# Nanobody mutations at a mixed hydrophobic and acidic site on RsfS

This site on the Staphylococcus ribosomal silencing factor RsfS posed a problem of mixed chemistry. Its strands exposed aliphatic and aromatic side chains beside carboxylates, so a binder had to cover a greasy surface while accommodating groups that are costly to remove from water. Every complex described here was computationally predicted, and effects on binding were estimated from those models rather than measured.

Target sequence: MQVEQILDIAIKAVESKKAEEVISLNLEGIHDMADYFVICHGSNELQVQAIGRAVKEAADKEGINVSVFEGLNEARWILLDLSGVIVHIFHKDERGYYNIEKLYRDAPMKTYEEAY

Starting nanobody (VHH) sequence: QVQLQESGGGLVQAGGSLRLSCAASGSILRFADVGWYRQAPGKEREFVAGISLLGSTNYADSVKGRFTISRDNAKNTVYLQMNSLKPEDTAVYYCAVGPALGGEPLGPDERRVHYWGQGTQVTVSS

In silico complex, binder last:
């Protein structure tokens, strides 16, 4: 399965649980151990957990190896590694400490929202 | 659940050296900023050193020039090389991790720390 297909699966999974401020960063050629980051948040612990479970379930359904799945119970920062697509799911209260543009200023960034 | 394990602590004479290691369950260190903090008996926990995922570093003034933080991404491990140790360096040393999304290494503000290790004792005799 191509990494762009894995990325699409991850994006659709976080969107299925109404994750907020969804972005992706294309890290190909920038990071040796990741192809993409997907970053989003949920408004409360239950939503954060639901997003994390949805990503895991979508990956399992497609036969994608999930080598990392951490932070689910704490629901403050959930991390999943979907074969080089790294999904970060934050509680809303944690999201404001991070400046993604500064960290990966040369990485192509895409934002996601429902069409209207 | 994320688990961090420190190793390399022990008893050393003043002027000596130790190398601490931090390993994590799974691969979380590949996507984390990492720091070392220490707590002496009866004192508040204090920042020692931090390293960002991309390799930038931050040191407490009390350890600059004596301590070096480094990471080995191939081994998924972070190290603290402690040289010219003083009795004042005696403490429990904790590995700490947070998300590598801030653009700067960890520092004195512990709010970025999401997971703490169990700690390893360093004792420097005179």
């Amino acid at each position: 399965m191509q990494v762009e297909q894995i990325l699409d699966i991850a994006i659709k999974a976080v969107e299925s649980k109404k994750a907020e401020e969804v972005i992706s960063l294309n890290l190909e050629g920038i990071h040796d151990m990741a192809d993409y980051f997907v970053i989003c948040h949920g408004s409360n612990e239950l939503q954060v957990q639901a997003i994390g479970r949805a990503v895991k379930e979508a990956a399992d359904k497609e036969g994608i190896n999930v080598s990392v799945f951490e932070g689910l119970n704490e629901a403050r920062w959930i991390l999943l590694d979907l074969s080089g697509v790294i999904v970060h799911i934050f509680h809303k209260d944690e999201r404001g400490y991070y400046n993604i543009e500064k960290l990966y200023r040369d990485a192509p960034m895409k934002t996601y929202e429902e069409a209207y | 659940q994320v688990q961090l394990q420190e190793s390399g602590g022990g008893l050393v004479q003043a002027g000596g050296s130790l190398r601490l290691s931090c390993a994590a369950s799974g691969s979380i260190l590949r996507f984390a900023d990492v720091g070392w903090y220490r707590q002496a008996p009866g004192k508040e926990r204090e920042f020692v050193a931090g390293i960002s995922l991309l390799g930038s570093t931050n040191y407490a003034d009390s350890v600059k020039g004596r301590f070096t933080i480094s990471r080995d991404n191939a081994k998924n491990t972070v190290y603290l090389q402690m040289n010219s140790l003083k009795p004042e360096d005696t403490a429990v040393y904790y590995c700490a991790v947070g998300p590598a999304l801030g653009g700067e290494p960890l520092g004195p503000d512990e709010r970025r720390v999401h997971y703490w290790g169990q700690g390893t004792q360093v004792t420097v005799s005179s």

Numbering ran sequentially along each chain, without an antibody scheme. Each variant was made from the parent sequence, meaning the best design up to that point.

## E to W at position 104

Binder E104, in CDR3, formed a salt bridge with target K102. In predicted binding, the W variant underperformed the parent sequence. It could not be placed confidently on the target, so the lost charge pair was only a possible explanation.

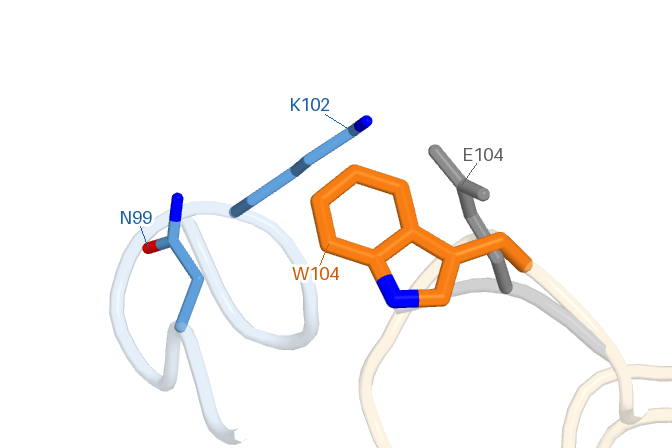
E to W at position 104 near target N99 and K102, with the variant laid onto the parent's pose (old side chain gray, new one orange, target residues blue). Only one of the repeated predictions is pictured each time, with dashes for its possible hydrogen bonds; the text follows the consensus of the predictions, so the two can differ.

## F to Y at position 31

Binder F31, in CDR1, rested on target strand residues L79 and I86. With Y there, the modelled complex appeared more stable, and the variant became the parent sequence. Y31 kept both contacts, reached target V68 and hydrogen bonded to D81. Elsewhere, binder Q1 gained a hydrogen bond to target E74, and binder L101 met target H88. The hydroxyl probably helped by satisfying a carboxylate at the edge of the hydrophobic patch.

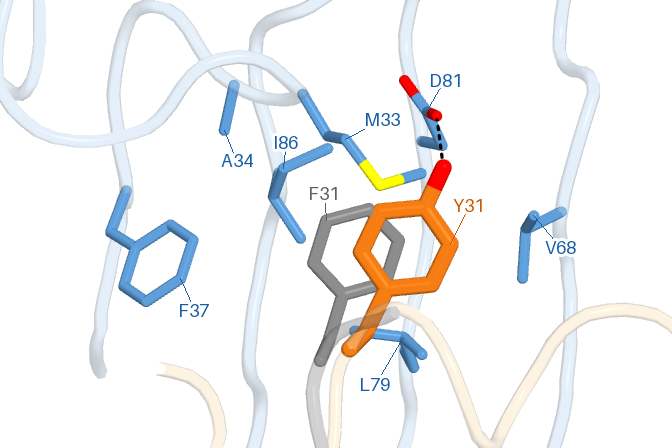
F to Y at position 31, with target V68, L79, D81 and I86.

## Y to E at position 31, A to G at 32, L to Y at 101

Binder Y31 bonded to target D81, A32 grazed target W77, and L101 sat among target F37, I39, H88, F90 and Y98. Together, the mutations sharply reduced predicted binding. No reliable pose emerged. Charge repulsion at position 31 or crowding at 101 could have contributed, but the effects were not separable.

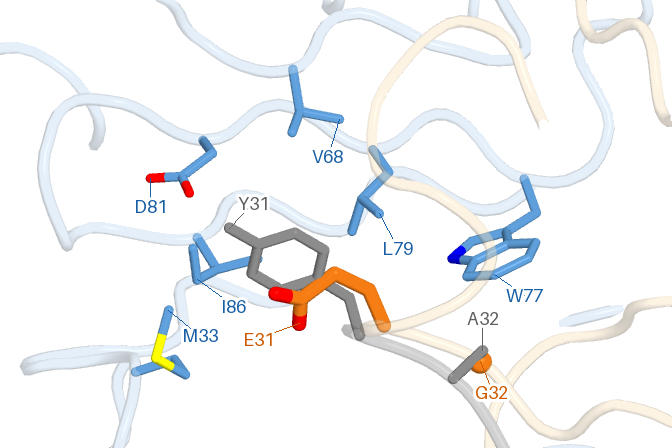
Y to E at position 31 and A to G at 32, with target W77, L79, D81 and I86.

## G to S at position 26, L to Q at 53, G to E at 103

Binder G26 and G103 only brushed target E70 and K102, respectively, while L53 in CDR2 lay against target H31. This variant far outperformed the parent sequence in predicted binding, and all three mutations were carried forward.

S26 hydrogen bonded to target E70, and Q53 to target H31. E103 lay against target Y104, although close to the like charge of D106. Binder Y31 also reached target M33, while binder A100 lost a backbone hydrogen bond to target Y104. Better pairing with polar groups around the hydrophobic patch plausibly helped, but no single mutation could take the credit.

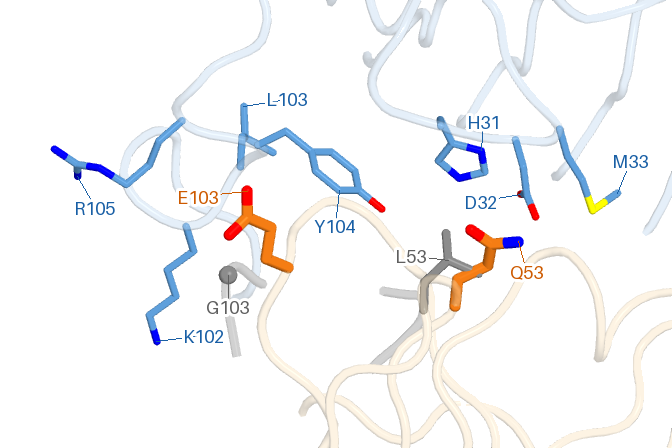
L to Q at position 53 and G to E at 103, with target H31, K102 and Y104.

## Y to F at position 31

Binder Y31 touched target M33, V68, L79 and I86 and bonded to D81. With F restored, the predicted complex appeared much less stable than the parent's. The ring retained M33, L79 and I86 but lost V68 and D81, and the binder shifted, trading several contacts elsewhere. Since only a hydroxyl had been removed, its hydrogen bond likely helped hold the binder in register.

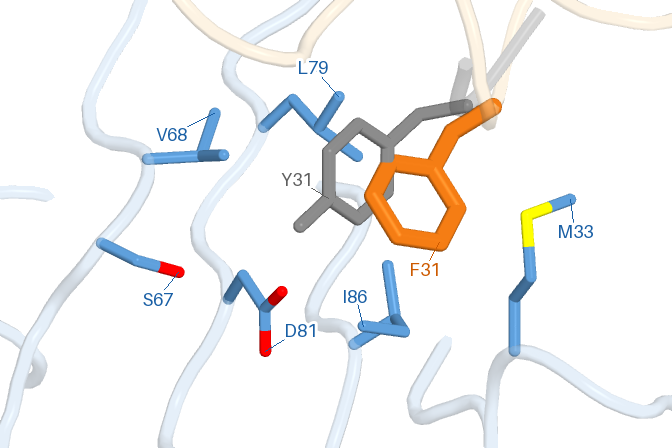
Y to F at position 31, with target M33, V68, L79, D81 and I86.

## L to R at position 101

Binder L101 nestled against target I39, H88, F90 and Y98. In this binder, R greatly reduced predicted binding. It lay instead on target Y97 and Y98, hydrogen bonding to the Y97 backbone. The pose moved, and binder Y31 lost packing against target M33, V68 and D81. The largely nonpolar pocket probably could not accommodate a long, charged side chain.

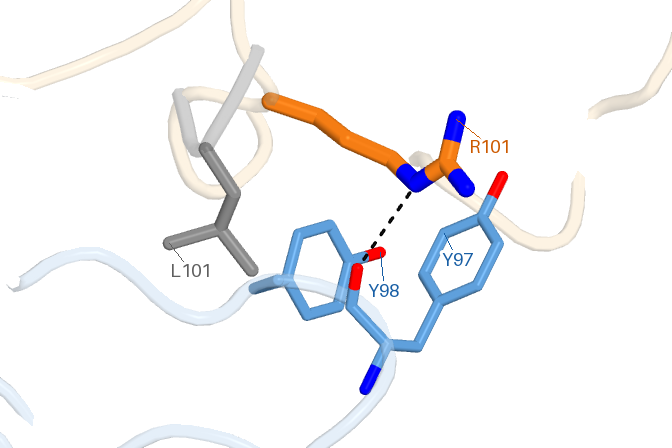
L to R at position 101 near target Y97 and Y98, with the parent laid onto the new pose.

## G to W at position 102

Binder G102 made glancing contact with target K102, L103 and Y104. The W variant's computed binding fell short of the parent's. The indole settled on target Y97 and Y98, and binder S26 added packing against target E70. These added contacts did not explain the decline.

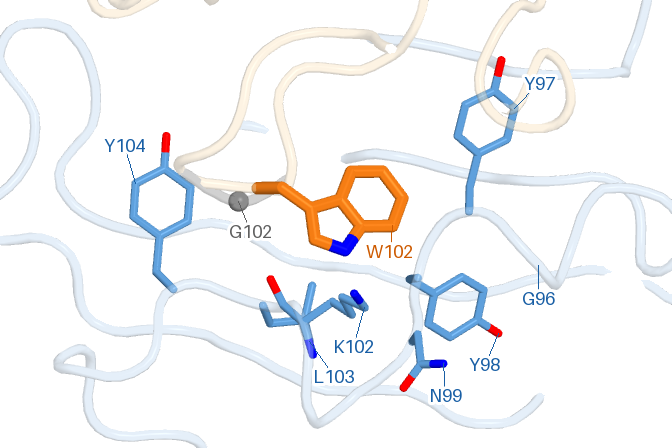
G to W at position 102, with target Y97, Y98, K102 and Y104.

## Y to F at position 31, G to D at 102, R to N at 111

Binder Y31 bonded to target D81, G102 skimmed target K102 through Y104, and R111 leaned on target Y97. Carrying these mutations, the modelled complex appeared far less stable. F31 lacked the D81 bond, D102 made only light contacts, and N111 stayed on Y97. The binder shifted, and its Q53 and L54 lost their hold on target H31. The result echoed F31 alone, though the other mutations may have contributed.

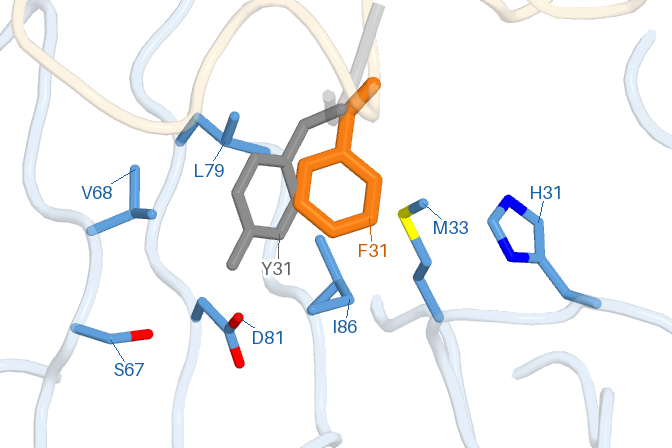
Y to F at position 31, with target H31, M33, L79, D81 and I86.

## Y to R at position 31, V to M at 97, E to D at 103

Binder Y31 covered the patch beside target D81, V97 grazed target W77, and E103 rested on target Y104. The combination left predicted binding about unchanged and was not kept. R31 formed a salt bridge with target D81, bonded to the M33 backbone and lay against M33, L79 and I86. Binder M97 had no persistent contact, D103 scarcely reached the target, and CDR1 gained contacts with target S67, V68 and E70. Arginine may have stood in for tyrosine by likewise combining nonpolar packing with a partner for the carboxylate.

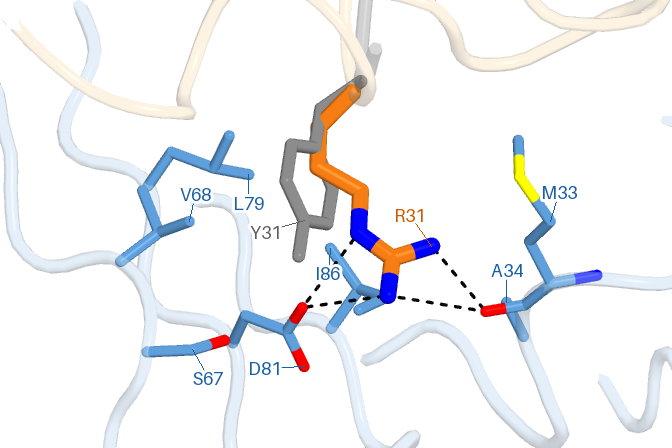
Y to R at position 31, with target M33, L79, D81 and I86.

## Y to E at position 31

Binder Y31 paired its hydroxyl with target D81 and its ring with nearby hydrophobic residues. The E variant underperformed the parent sequence in predicted binding by a wide margin. E31 touched only target V68 and D81, bringing like charges together. Repulsion and lost ring packing were the likely costs.

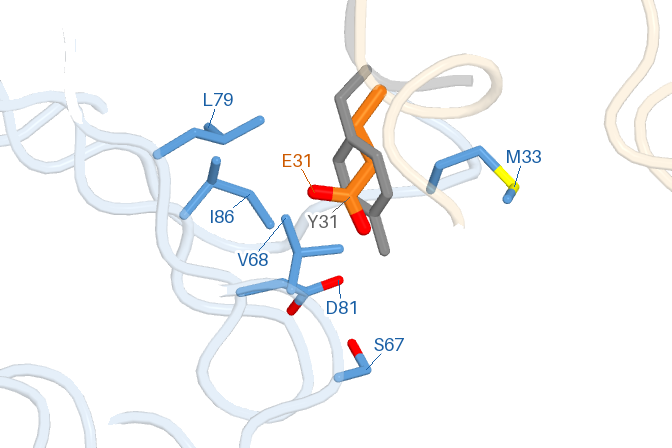
Y to E at position 31, with target V68, L79, D81 and I86.

## I to V at position 28, Y to D at 31, L to F at 54

Binder I28 contacted target W77, Y31 bonded to target D81, and L54 lay on target H31 and Y104. With all three replaced, the computed complex appeared much less stable. The pose changed, none of the new residues held a steady contact, and binder Q53 lost its bond to target H31. An acid near target D81 was again a plausible cause, though it was not isolated here.

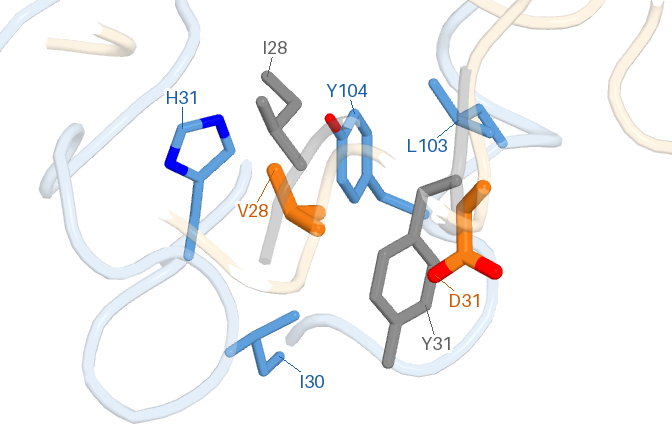
Y to D at position 31 and I to V at 28, with target I30, H31, L103 and Y104 and the parent laid onto the new pose.

## Y to M at position 31, V to A at 97, G to I at 98

Binder Y31 occupied the patch around target D81, while V97 and G98 lightly touched target W77. These mutations strongly reduced predicted binding. The pose was too uncertain for contacts to explain why, although methionine could not have replaced the tyrosine's hydrogen bond.

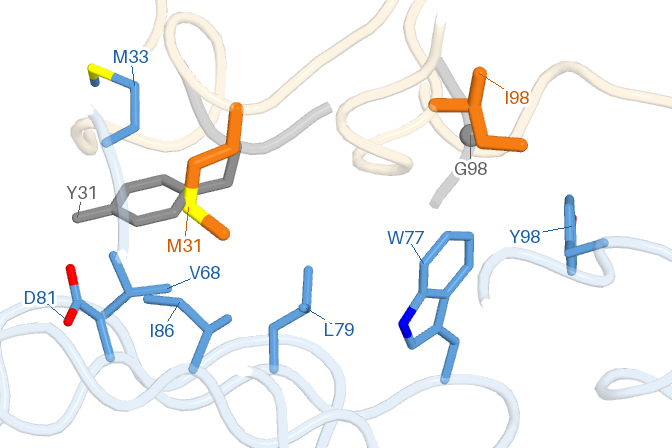
Y to M at position 31 and G to I at 98, with target W77, L79, D81 and Y98.

## G to M at position 102

Binder G102 lay just within reach of target K102, L103 and Y104. The M variant's predicted binding paralleled that of the parent sequence, which was retained. M102 contacted target Y97 and Y98. Binder E103 exchanged target Y104 for K102 and L103, L101 gained target I100, and L54 lost target H31. Gains and losses may have balanced, with flexible methionine easier to accommodate than tryptophan.

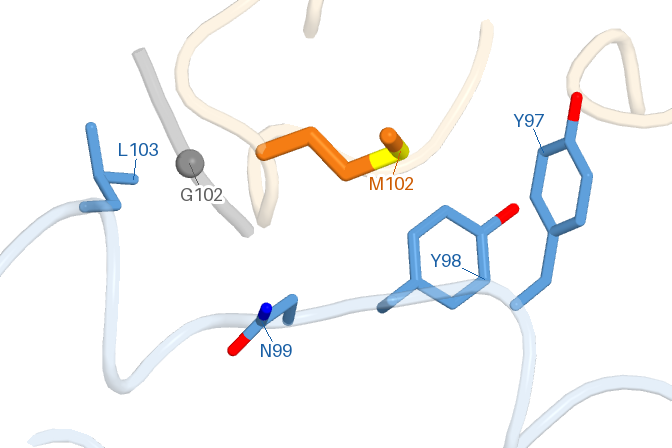
G to M at position 102 near target Y97, Y98 and L103, with the parent laid onto the new pose.

## Y to R at position 31, G to I at 102, E to L at 104

Binder Y31 bonded to target D81 and G102 brushed target K102 through Y104, while E104 had no lasting contact in this parent. With these mutations, the predicted complex appeared less stable. R31 again paired with target D81 and the M33 backbone, but its packing was limited to I86. Binder I102 touched target K102, L104 found no steady partner, and I28 moved from target W77 to E70. Thinner hydrophobic packing may explain why this combination fared worse than the earlier one containing R31.

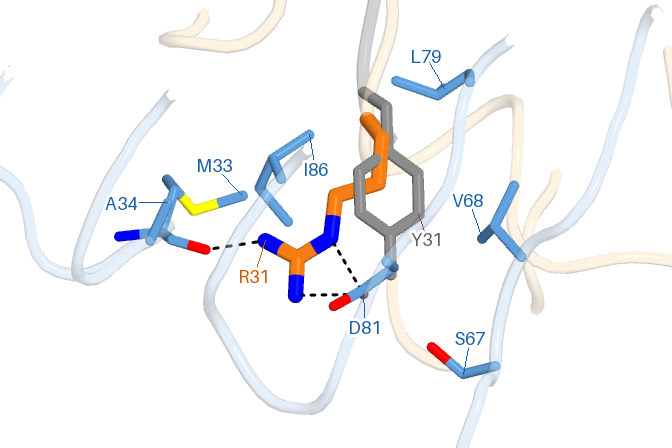
Y to R at position 31, with target M33, D81 and I86.

## L to Q at position 54

Binder L54 rested against target loop residues H31 and Y104. In this binder, Q boosted predicted binding and was kept. Q54 preserved both contacts and added a hydrogen bond to target Y104, while binder L101 gained contact with target L103. Glutamine probably suited these polar aromatic residues because it could both lie against their rings and offer an amide.

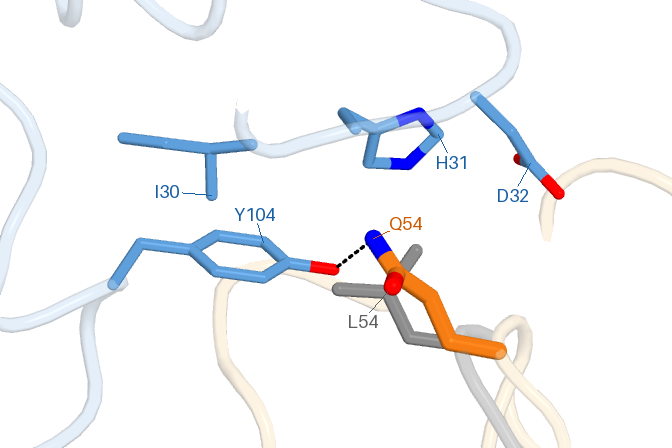
L to Q at position 54, with target H31 and Y104.

## The resulting design and what the predictions favored

The best design carried G to S at position 26, F to Y at 31, L to Q at 53 and 54, and G to E at 103. Its interface was modelled with confidence, and its predicted binding far exceeded that of the starting nanobody.

Final sequence: QVQLQESGGGLVQAGGSLRLSCAASSSILRYADVGWYRQAPGKEREFVAGISQQGSTNYADSVKGRFTISRDNAKNTVYLQMNSLKPEDTAVYYCAVGPALGEEPLGPDERRVHYWGQGTQVTVSS

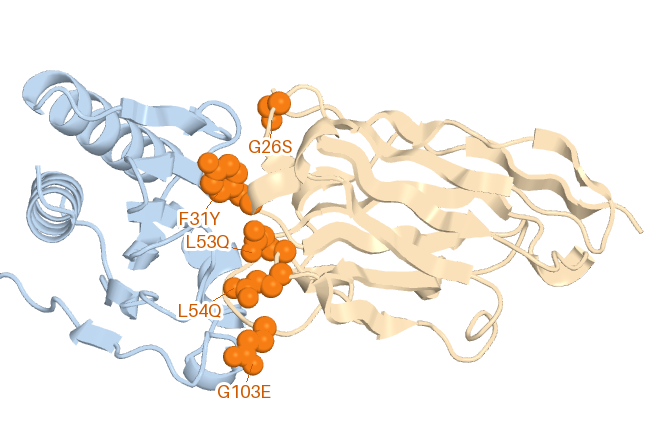
The whole final complex, with the target pale blue, the binder pale orange and side chains that differed from the start as orange spheres.

The predictions favored hydrophobic anchors bordered by hydrogen bonding groups. Binder position 31 did best with tyrosine, which covered target M33, V68, L79 and I86 while bonding to D81. Arginine at most broke even there, alongside other mutations. Position 101 favored leucine in the pocket lined by target F37, I39, H88, F90 and Y98. Binder I28, P99, H114 and Y115 covered target W77, though none was tested alone.

At the edges, the models favored glutamine at binder position 54 against target Y104, while S26, Q53 and E103 were supported only as a group. They argued against an acid or plain phenylalanine at binder position 31, arginine at 101, and tryptophan at 102 or 104.